# A minibinder against a 4Fe4S-binding SPASM domain-containing protein

The surface that the binder covers combines an exposed loop bearing a proline and a phenylalanine, an adjoining helix, and a more polar stretch of strands and loops. It belongs to a 4Fe4S-binding SPASM domain-containing protein from an unclassified Moorella, and the sequence may represent one domain. All structures and binding outcomes here are computer predictions, not measurements.

Target sequence: MLTTYRTCEAHITSLKRLLTNISRLADIKQKRGSPLPKIICSYLMTRKNLLELPAFIELAASAGADEVVATNLDLTLSPEMEELRVFACPGEALPGDYLFAVQAAEEQAGRLGLNLRVYPLQFNLDVMVCDAWPLKHIFINSHGEVAPCVYLGLPYKGVAPRYFCRQEAPFTPFNYGKITESLTRVIKNKAAREFKQPFRYRLDLTNPFLLDNPEVPAPPPPCTNCYKLFGL

Starting binder, 77 residues: MKIDKDGYLIVDVEYESRYNSSSLMSPRYRKKVDDSISLENIKKKLRKYAKGPVKITLAYKDKNGKFIIKETEEYKF

Predicted starting complex, target first:
């Protein structure tokens, strides 16, 4: 009984702090007559919290948020994390209550004038380049390593654990080099060019003047079993 | 849109970002009009791959080689 109350109180306190901080920023915007900065809340969808999304929309709007982005748990490093993913792999069904919760959240956001973006819950097989945008973006980790994305910049020694549709799918983190070299040289070096080239070829398939329909090039090896490459 | 053998088609594809409403990638494809061009086939391919607005522009080159835009249409597929 006591442990349950303390656990609930701790969760309530953390949410209260978030909402208070949003409200303070929204009050400053109002006092200054400014629509900026845009206040965007990120909601990480899990099987534990998806049904709560409509209620969160109401809280975020009342606190003065401008937008909510409901994102997926798209890197799962353990069986426990894999069980928390909401989206459906091929051959899996989305529970009806999940679809209902998303629909209710969208209706609630519409009534409240809150902008809501909900990430897809099903695979898209026609994604050519993931939304980490390695062709234009980099991540520099705490060791000064320049990586194509946050996930490939994780500080693992050798192979990192990962799951993909309930199967073990380990990967090797990858970087172009360290920032202690010239950043311009690192992002333009051979390792960077070779990593990006499959994505350039995949993007070229969107060329509407390309009469041939060649096979979709394989992504770089660590990206083969990445949920982000399926639009999640 | 009326396609003319003397023109160019310019296709701008906006690839929507998950983290904001602005495209992080806006590939642009350009082709001198020839007999292989079918606006229907172009739209069919874009319907498969475009994740945001697409702009299709008909343009002509002037005497100096600069493009003069005749018409632009925007599509959401």
């Amino acid at each position: 009984m006591l442990t349950t109350y303390r656990t609930c109180e701790a969760h309530i306190t953390s949410l209260k702090r978030l909402l208070t901080n949003i409200s303070r920023l929204a009050d400053i915007k109002q006092k200054r007559g400014s629509p900026l900065p845009k206040i965007i809340c990120s909601y990480l969808m899990t099987r534990k919290n998806l049904l709560e999304l409509p209620a969160f929309i109401e809280l975020a709007a009342s606190a003065g948020a401008d937008e909510v982005v409901a994102t997926n748990l798209d890197l799962t490093l353990s069986p426990e994390m894999e069980e928390l993913r909401v989206f459906a792999c091929p051959g899996e069904a989305l529970p009806g209550d999940y679809l209902f919760a998303v629909q209710a959240a969208e209706e609630q956001a519409g009534r409240l004038g809150l902008n809501l973006r909900v990430y897809p819950l099903q695979f898209n097989l026609d994604v050519m380049v993931c939304d980490a945008w390695p062709l234009k973006h980099i991540f520099i980790n705490s060791h000064g390593e320049v990586a194509p994305c946050v996930y490939l910049g994780l500080p693992y020694k050798g192979v990192a654990p990962r799951y993909f549709c309930r199967q073990e799918a380990p990967f090797t983190p990858f970087n172009y080099g360290k920032i202690t070299e010239s950043l311009t040289r690192v992002i333009k070096n051979k390792a960077a060019r070779e990593f990006k080239q499959p994505f350039r070829y995949r993007l070229d398939l969107t060329n509407p003047f390309l009469l041939d329909n060649p096979e979709v090039p394989a992504p770089p090896p660590p990206c083969t079993n990445c949920y982000k490459l399926f639009g999640l | 849109m009326k396609i003319d053998k003397d023109g160019y088609l310019i296709v701008d594809v906006e690839y929507e970002s998950r983290y904001n409403s602005s495209s992080l990638m806006s590939p642009r494809y350009r082709k001198k009009v020839d007999d292989s061009i079918s606006l229907e086939n172009i739209k069919k391919k874009l319907r498969k791959y475009a994740k945001g607005p697409v702009k299709i522009t008909l343009a002509y080159k002037d005497k100096n080689g600069k493009f003069i835009i005749k018409e632009t249409e925007e599509y959401k597929f």

Each mutant is built on the best design so far, called the baseline, and compared with it. Mutations are always in the binder, and residues numbered above 77 always belong to the target.

## The strands and helix facing Pro208 and Phe209

The first mutant combines L9R and R30L. In the binder's first strand, Leu9 packs against the target's Phe209, which Arg30 in the second strand only grazes. For this variant, predicted binding deteriorates sharply, and no reliable pose emerges. A charged arginine probably suits the phenyl ring's surroundings less well than leucine, although R30L may contribute.

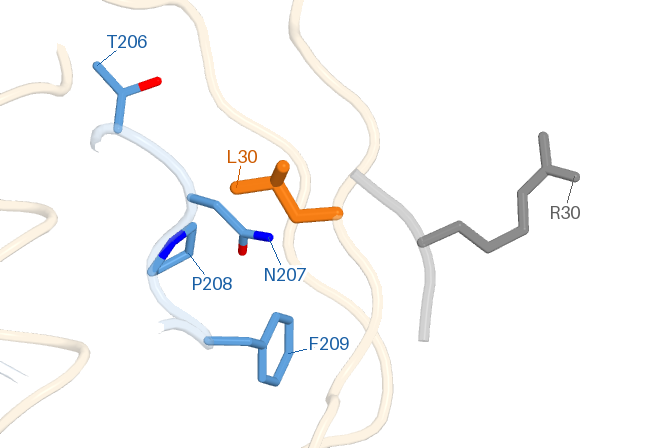
R30L near the target's Thr206 to Phe209, with the old side chain gray, the new one orange and target residues blue. Each close-up shows one of several predicted models, with close polar atoms joined by dashes; some don't hold up in repeat predictions, and the text doesn't count them.

E16Y replaces a first-strand glutamate that forms a salt bridge with Arg117, and N20V replaces a loop asparagine that brushes the same residue. Once both are made, the modelled interaction is strengthened, and this mutant becomes the baseline. Neither new side chain makes a lasting target contact. The binder's Met25 gains packing on Leu203, while its Tyr29 loses packing on Thr206. These contacts do not readily explain the gain, but the salt bridge appears dispensable.

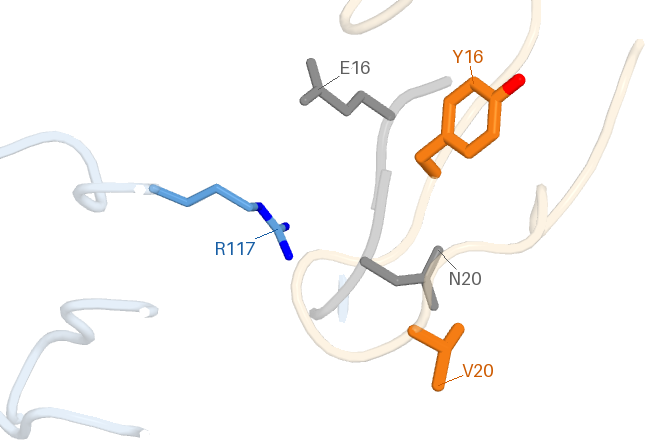
N20V and E16Y with the target's Arg117.

L46W and K48Q alter the binder's helix, where Leu46 rests on Pro208 and Lys48 forms a salt bridge with Asp126. In the prediction, this mutant looks like a large step backward. Trp46 finds no stable contact, and Gln48 keeps a hydrogen bond to Asp126 without the charge pairing. The indole may be too bulky for the leucine's place, and the lost charge may add to the cost.

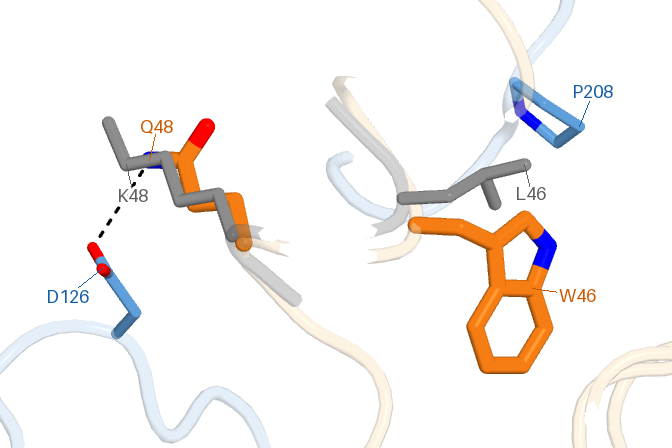
K48Q and L46W with the target's Asp126 and Pro208.

## The loop beside Tyr119 and the binder's sheet

R18A, K31V and K48Y come together. The binder's loop residue Arg18 pairs with Asp131, packs on Tyr119 and hydrogen-bonds to Arg117, Gly231 and Leu232; second-strand Lys31 lies against Phe209, and Lys48 pairs with Asp126. With these mutations, we see much looser predicted binding and no dependable pose. Removing two positive charges opposite aspartates is a plausible cause, but the three effects cannot be separated.

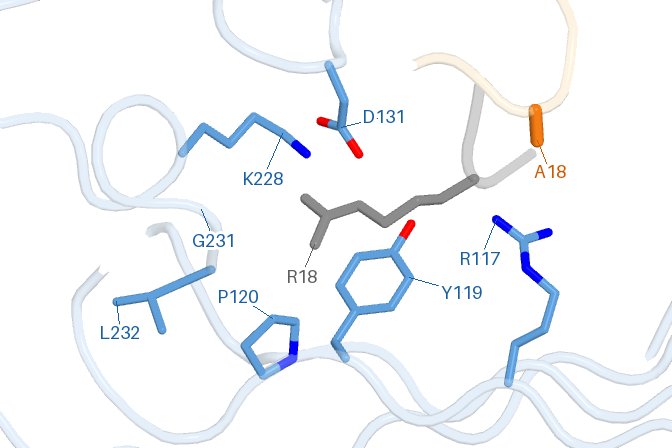
R18A laid onto the baseline pose, near the target's Arg117, Tyr119, Asp131 and Lys228.

P27L and K31A both lie in the second strand, where Pro27 has no regular target contact and Lys31 touches Phe209. For this variant, the interface is predicted to bind better, and both mutations are carried forward. Leu27 now packs on Leu203, taking over from the binder's Met25, and Ala31 still meets Phe209. Leucine offers a hydrophobic partner and restores a backbone NH to the strand, while alanine removes a charge beside the phenyl ring. Either could account for the gain.

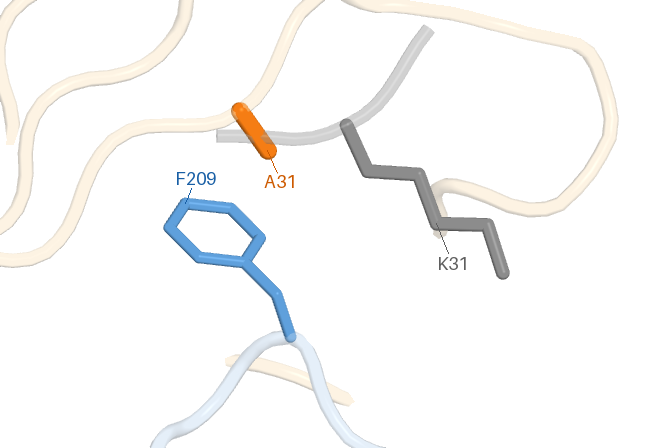
K31A beside the target's Phe209.

V11M and I42L change a first-strand valine and a helix isoleucine that both pack on Pro208 and Phe209. They are joined by R18N, whose arginine now contacts the target's Thr71, Asp74 and Tyr119. After these mutations, the binder is expected to hold the target far more loosely than the baseline does, and the model cannot place it with confidence. Reshaping two branched side chains may spoil the fit around the target loop, though the loop mutation could also matter.

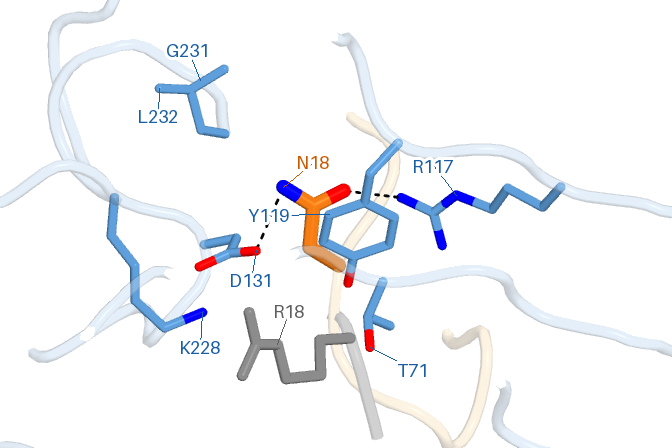
R18N among the target's Thr71, Arg117, Tyr119, Asp131 and Lys228.

Y16A trims a tyrosine that only brushes Arg117. Its companion, Y29D, replaces a second-strand tyrosine that hydrogen-bonds to Thr206 and lies along Asn207, Pro208 and Phe209. For this pair, binding probably deteriorates severely, with no convincing pose. Y29D is the likelier cause, since it substitutes a short, charged group for a broad aromatic surface.

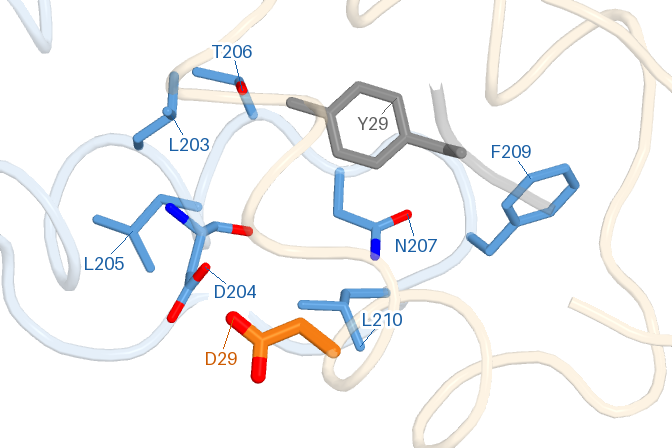
Y29D laid onto the baseline pose, beside the target's Leu203 to Asn207, Phe209 and Leu210.

## Contacts along the target's loops

L9M, S21E and K45R affect separate sites. The binder's Leu9 touches Phe209, its loop residue Ser21 hydrogen-bonds to the target's Glu67, and its helix residue Lys45 bonds to the backbone of Leu205, Asn207 and Leu210. Once these mutations are made, the computed interaction is badly undermined, and the pose becomes uncertain. Methionine may fit Phe209 less snugly, or Glu21 may reach too close to the target's glutamate; neither explanation is isolated.

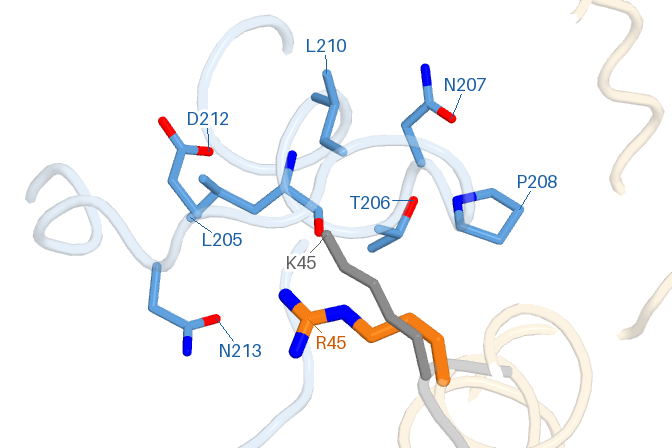
K45R laid onto the baseline pose, near the target's Leu205, Asn207, Leu210 and Asn213.

M25R changes a second-strand methionine that packs on Trp133 and Lys136, and Y29F removes the hydroxyl that bonds to Thr206. The modelled mutant looks like a major step backward. Arg25 keeps Trp133 but loses Lys136, whose positive charge may repel it. Phe29 retains the ring's packing without the hydrogen bond, so both positions give something up.

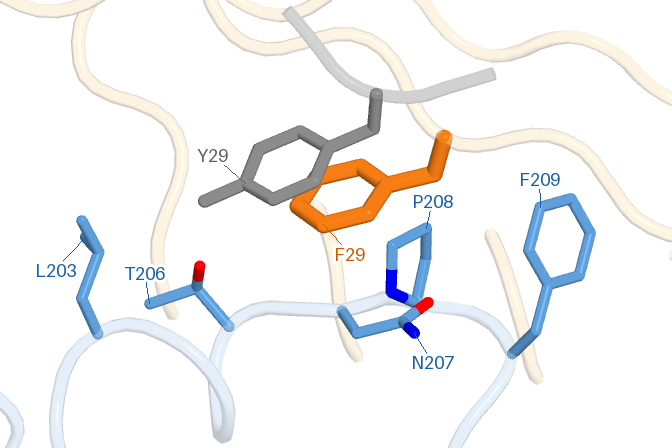
Y29F with the target's Leu203 and Thr206 to Phe209.

Y19G removes a loop side chain with no persistent target contact, and K48R exchanges the lysine paired with Asp126. If we introduce both, predicted binding stays about level, and the baseline is retained. Gly19 forms a backbone hydrogen bond to Tyr119 as the binder's Arg18 loses one. Arg48 preserves the salt bridge, suggesting that either positive side chain serves here.

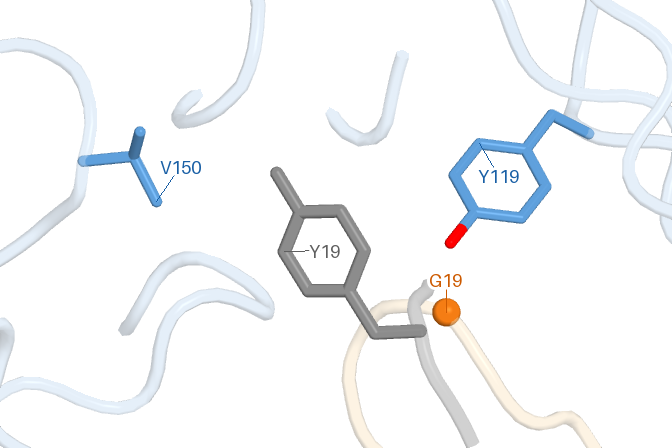
Y19G near the target's Tyr119 and Val150.

I37M and K51V lie in binder loops, where Ile37 packs on Phe209 and Lys51 skims Asn124. For this variant, the interface is predicted to bind much as before, so neither mutation is kept. Met37 maintains the hydrophobic contact, and Val51 makes no steady one. Elsewhere, the binder's Arg18 trades Tyr119 for Asp131 and Ala132, Tyr16 gains a backbone hydrogen bond to Trp133, and Ser21 releases the target's Glu67. These exchanges may roughly cancel.

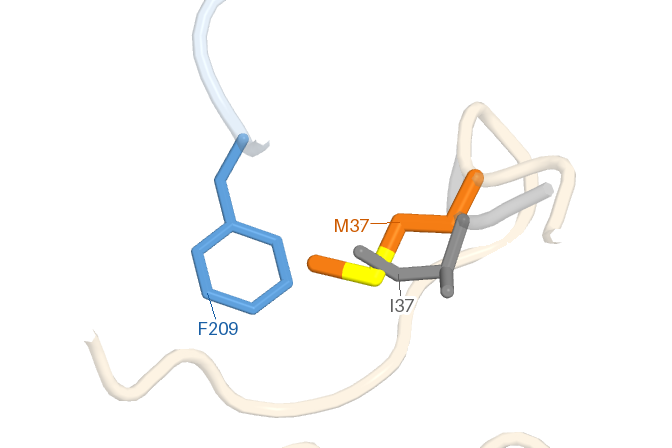
I37M against the target's Phe209.

L9M and Y29F return as a pair, altering the leucine on Phe209 and the tyrosine bonded to Thr206. After both, the binder is expected to hold on far more loosely than the baseline, and no trustworthy pose is found. Y29F still gave a pose alongside M25R, whereas both mutants containing L9M lack one. This casts suspicion on Met9 without clearing Phe29.

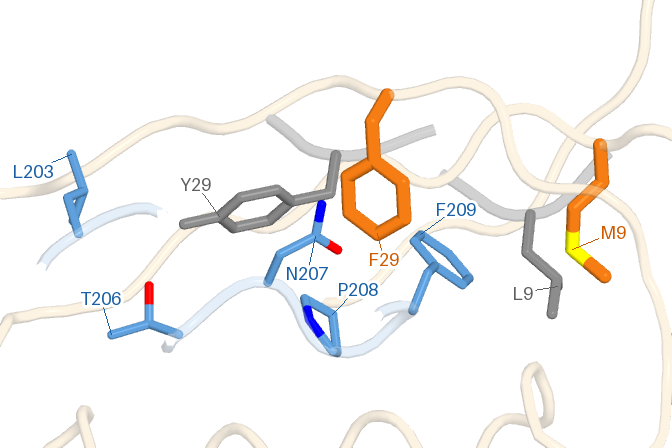
Y29F and L9M laid onto the baseline pose, near the target's Leu203 and Thr206 to Phe209.

R18S, S21D and K45R are combined next. The binder's Arg18 pairs with the target's Asp74 and contacts its Thr71 and Tyr119, but sits near the like-charged Lys228. Ser21 bonds to the target's Glu67, and Lys45 to the backbone of Leu205, Asn207 and Leu210. For this variant, binding probably improves, and it becomes the baseline.

Ser18 now hydrogen-bonds to the Asp131 backbone through both its main chain and its side chain, while Asp21 merely grazes the target's Ile40. Arg45 keeps the bonds to Leu205 and Asn207, packs on Pro208 and Leu210, and adds a hydrogen bond to Asn213. The binder's Tyr19 and Ser36 also gain His137 and Leu211, respectively. The reseated loop and arginine's additional hydrogen-bond donors may both help. K45R alone is therefore unlikely to explain the earlier loss with L9M and S21E.

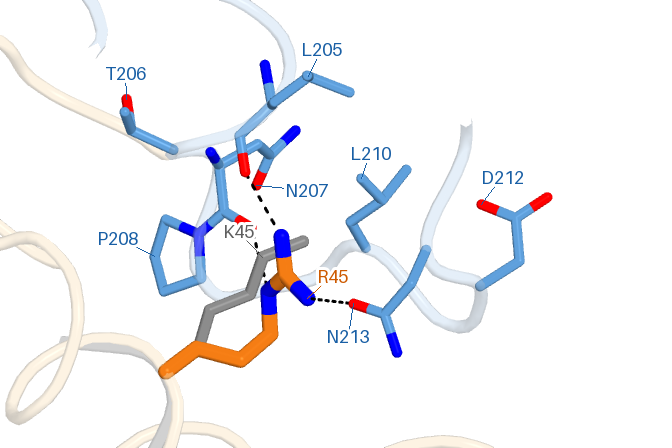
K45R with the target's Leu205 to Pro208, Leu210, Asp212 and Asn213.

## The aromatic contacts around Thr206

V20T changes a loop valine that brushes the target's Ile40 and Ser42. Y49L changes a helix tyrosine that packs on Asp126, Met128 and Thr206. Once both are made, the predicted interaction is greatly weakened. Thr20 only skims Arg117, and Leu49 retains Asp126 alone. Leucine probably cannot span the patch that the ring covers.

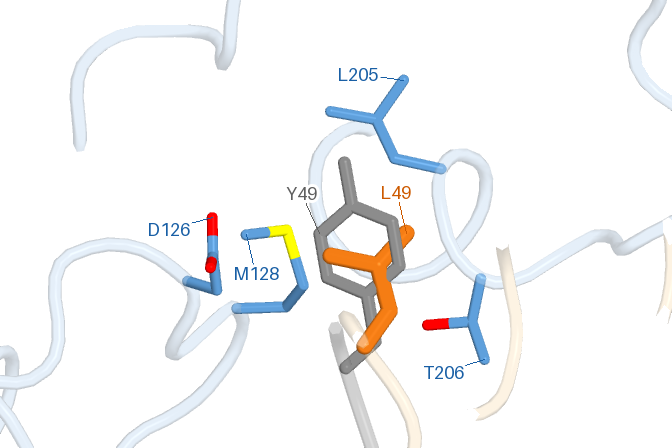
Y49L with the target's Asp126, Met128, Leu205 and Thr206.

Y29R, I42M and L46Y replace three binder residues that pack on Pro208, with Tyr29 and Ile42 also covering Phe209. By prediction, this mutant looks like a long step backward, and it has no well-defined pose. Position 29 again exchanges its ring for a charge, and position 46 again receives a bulky aromatic. Either could disrupt the packing around the proline.

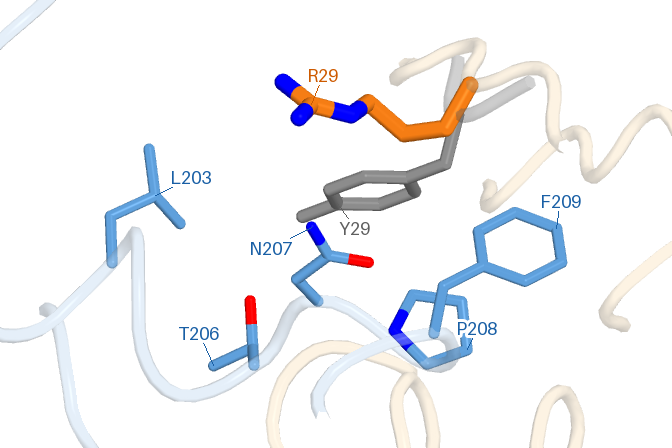
Y29R laid onto the baseline pose, near the target's Leu203 and Thr206 to Phe209.

D4I alters a loop residue without steady target contact, S18R replaces the serine bonded to Asp131, and Y29W enlarges the ring bonded to Thr206. With all three, we see essentially steady predicted binding, and the baseline stands. Ile4 remains uninvolved, Arg18 forms a salt bridge with Asp131 and returns to Tyr119, and Trp29 packs on Asp204 and Asn207 to Phe209. The pose shifts, and the binder's Tyr15 takes up a hydrogen bond to Thr206. The larger ring and this new bond may offset the lost hydroxyl.

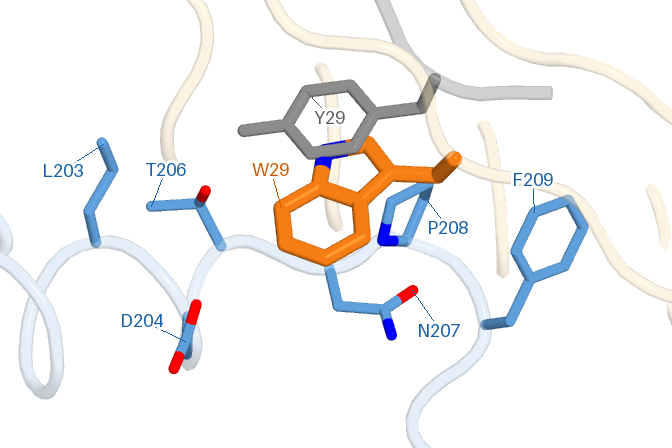
Y29W with the target's Leu203, Asp204 and Thr206 to Phe209.

K48T and Y49Q change helix neighbours: the lysine paired with Asp126 and the tyrosine covering Asp126, Met128 and Thr206. For this variant, the modelled interface binds far worse. Both replacements make only glancing contact with those partners. Losing the charge and the ring together probably loosens this end of the helix.

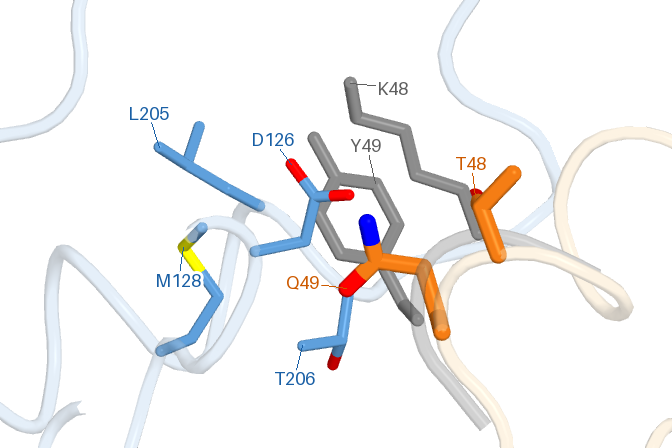
Y49Q and K48T with the target's Asp126, Met128, Leu205 and Thr206.

Y29W, I42M and Y49F alter two binder residues on Pro208 and Phe209, along with the tyrosine over Met128. After these mutations, the binder is predicted to hold on about as tightly as the baseline, which is kept. All three retain their packing partners, and although Trp29 lacks the Thr206 bond, the binder's Asn41 gains one to the Leu210 backbone. Position 49 appears to need its ring more than its hydroxyl. Because I42M is tolerated here, Y29R and L46Y are the stronger suspects in its earlier combination.

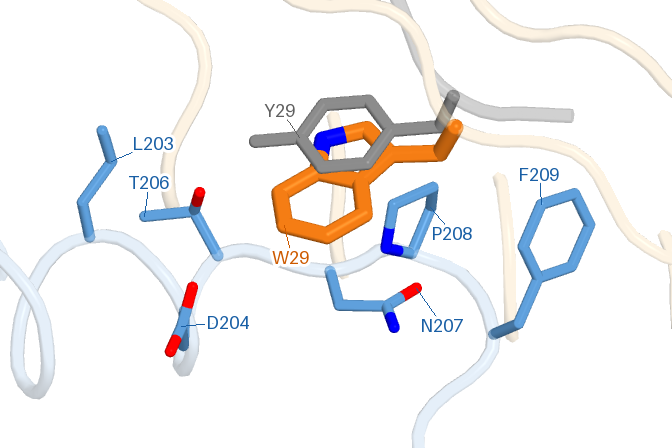
Y29W beside the target's Leu203, Asp204 and Thr206 to Phe209.

## The complete interface

The best design carries E16Y, R18S, N20V, S21D, P27L, K31A and K45R. Its predicted binding is far better than that of the starting design, and its interface is modelled with confidence.

Final sequence: MKIDKDGYLIVDVEYYSSYVDSSLMSLRYRAKVDDSISLENIKKRLRKYAKGPVKITLAYKDKNGKFIIKETEEYKF

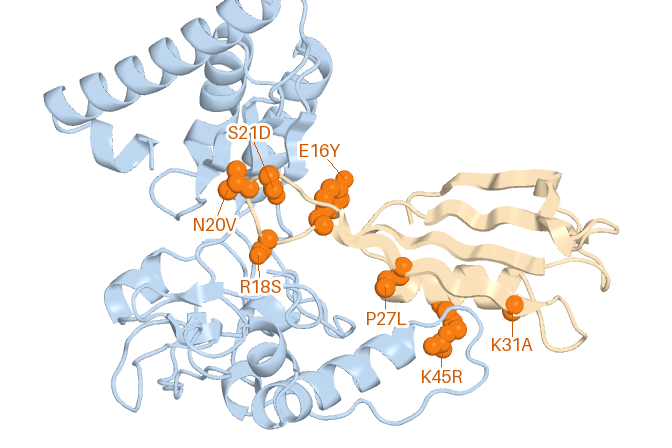
The final complex, with the target pale blue, the binder pale orange and side chains that differ from the start as orange spheres.

The predictions favor a close hydrophobic fit around the target's Pro208 and Phe209, supplied by the binder's Leu9, Val11, Tyr29, Ala31, Ile37, Ile42 and Leu46, with Leu27 reaching Leu203. Position 29 suits tyrosine or tryptophan, and position 49 suits tyrosine or phenylalanine over Met128 and Thr206. Methionine is tolerated at 37 and 42.

Among the polar contacts, the predictions favor a positive side chain at binder position 45 facing the target loop's backbone, with arginine in the best design, and lysine or arginine at 48 opposite Asp126. Position 18 accommodates serine or arginine beside Asp131.

Since no mutation was tested alone, the cautions are inferences from combinations. The predictions disfavor replacing the binder's Leu9, placing arginine at 25, putting a charge or phenylalanine at 29, crowding 46 with an aromatic, neutralizing 48, and removing the ring at 49.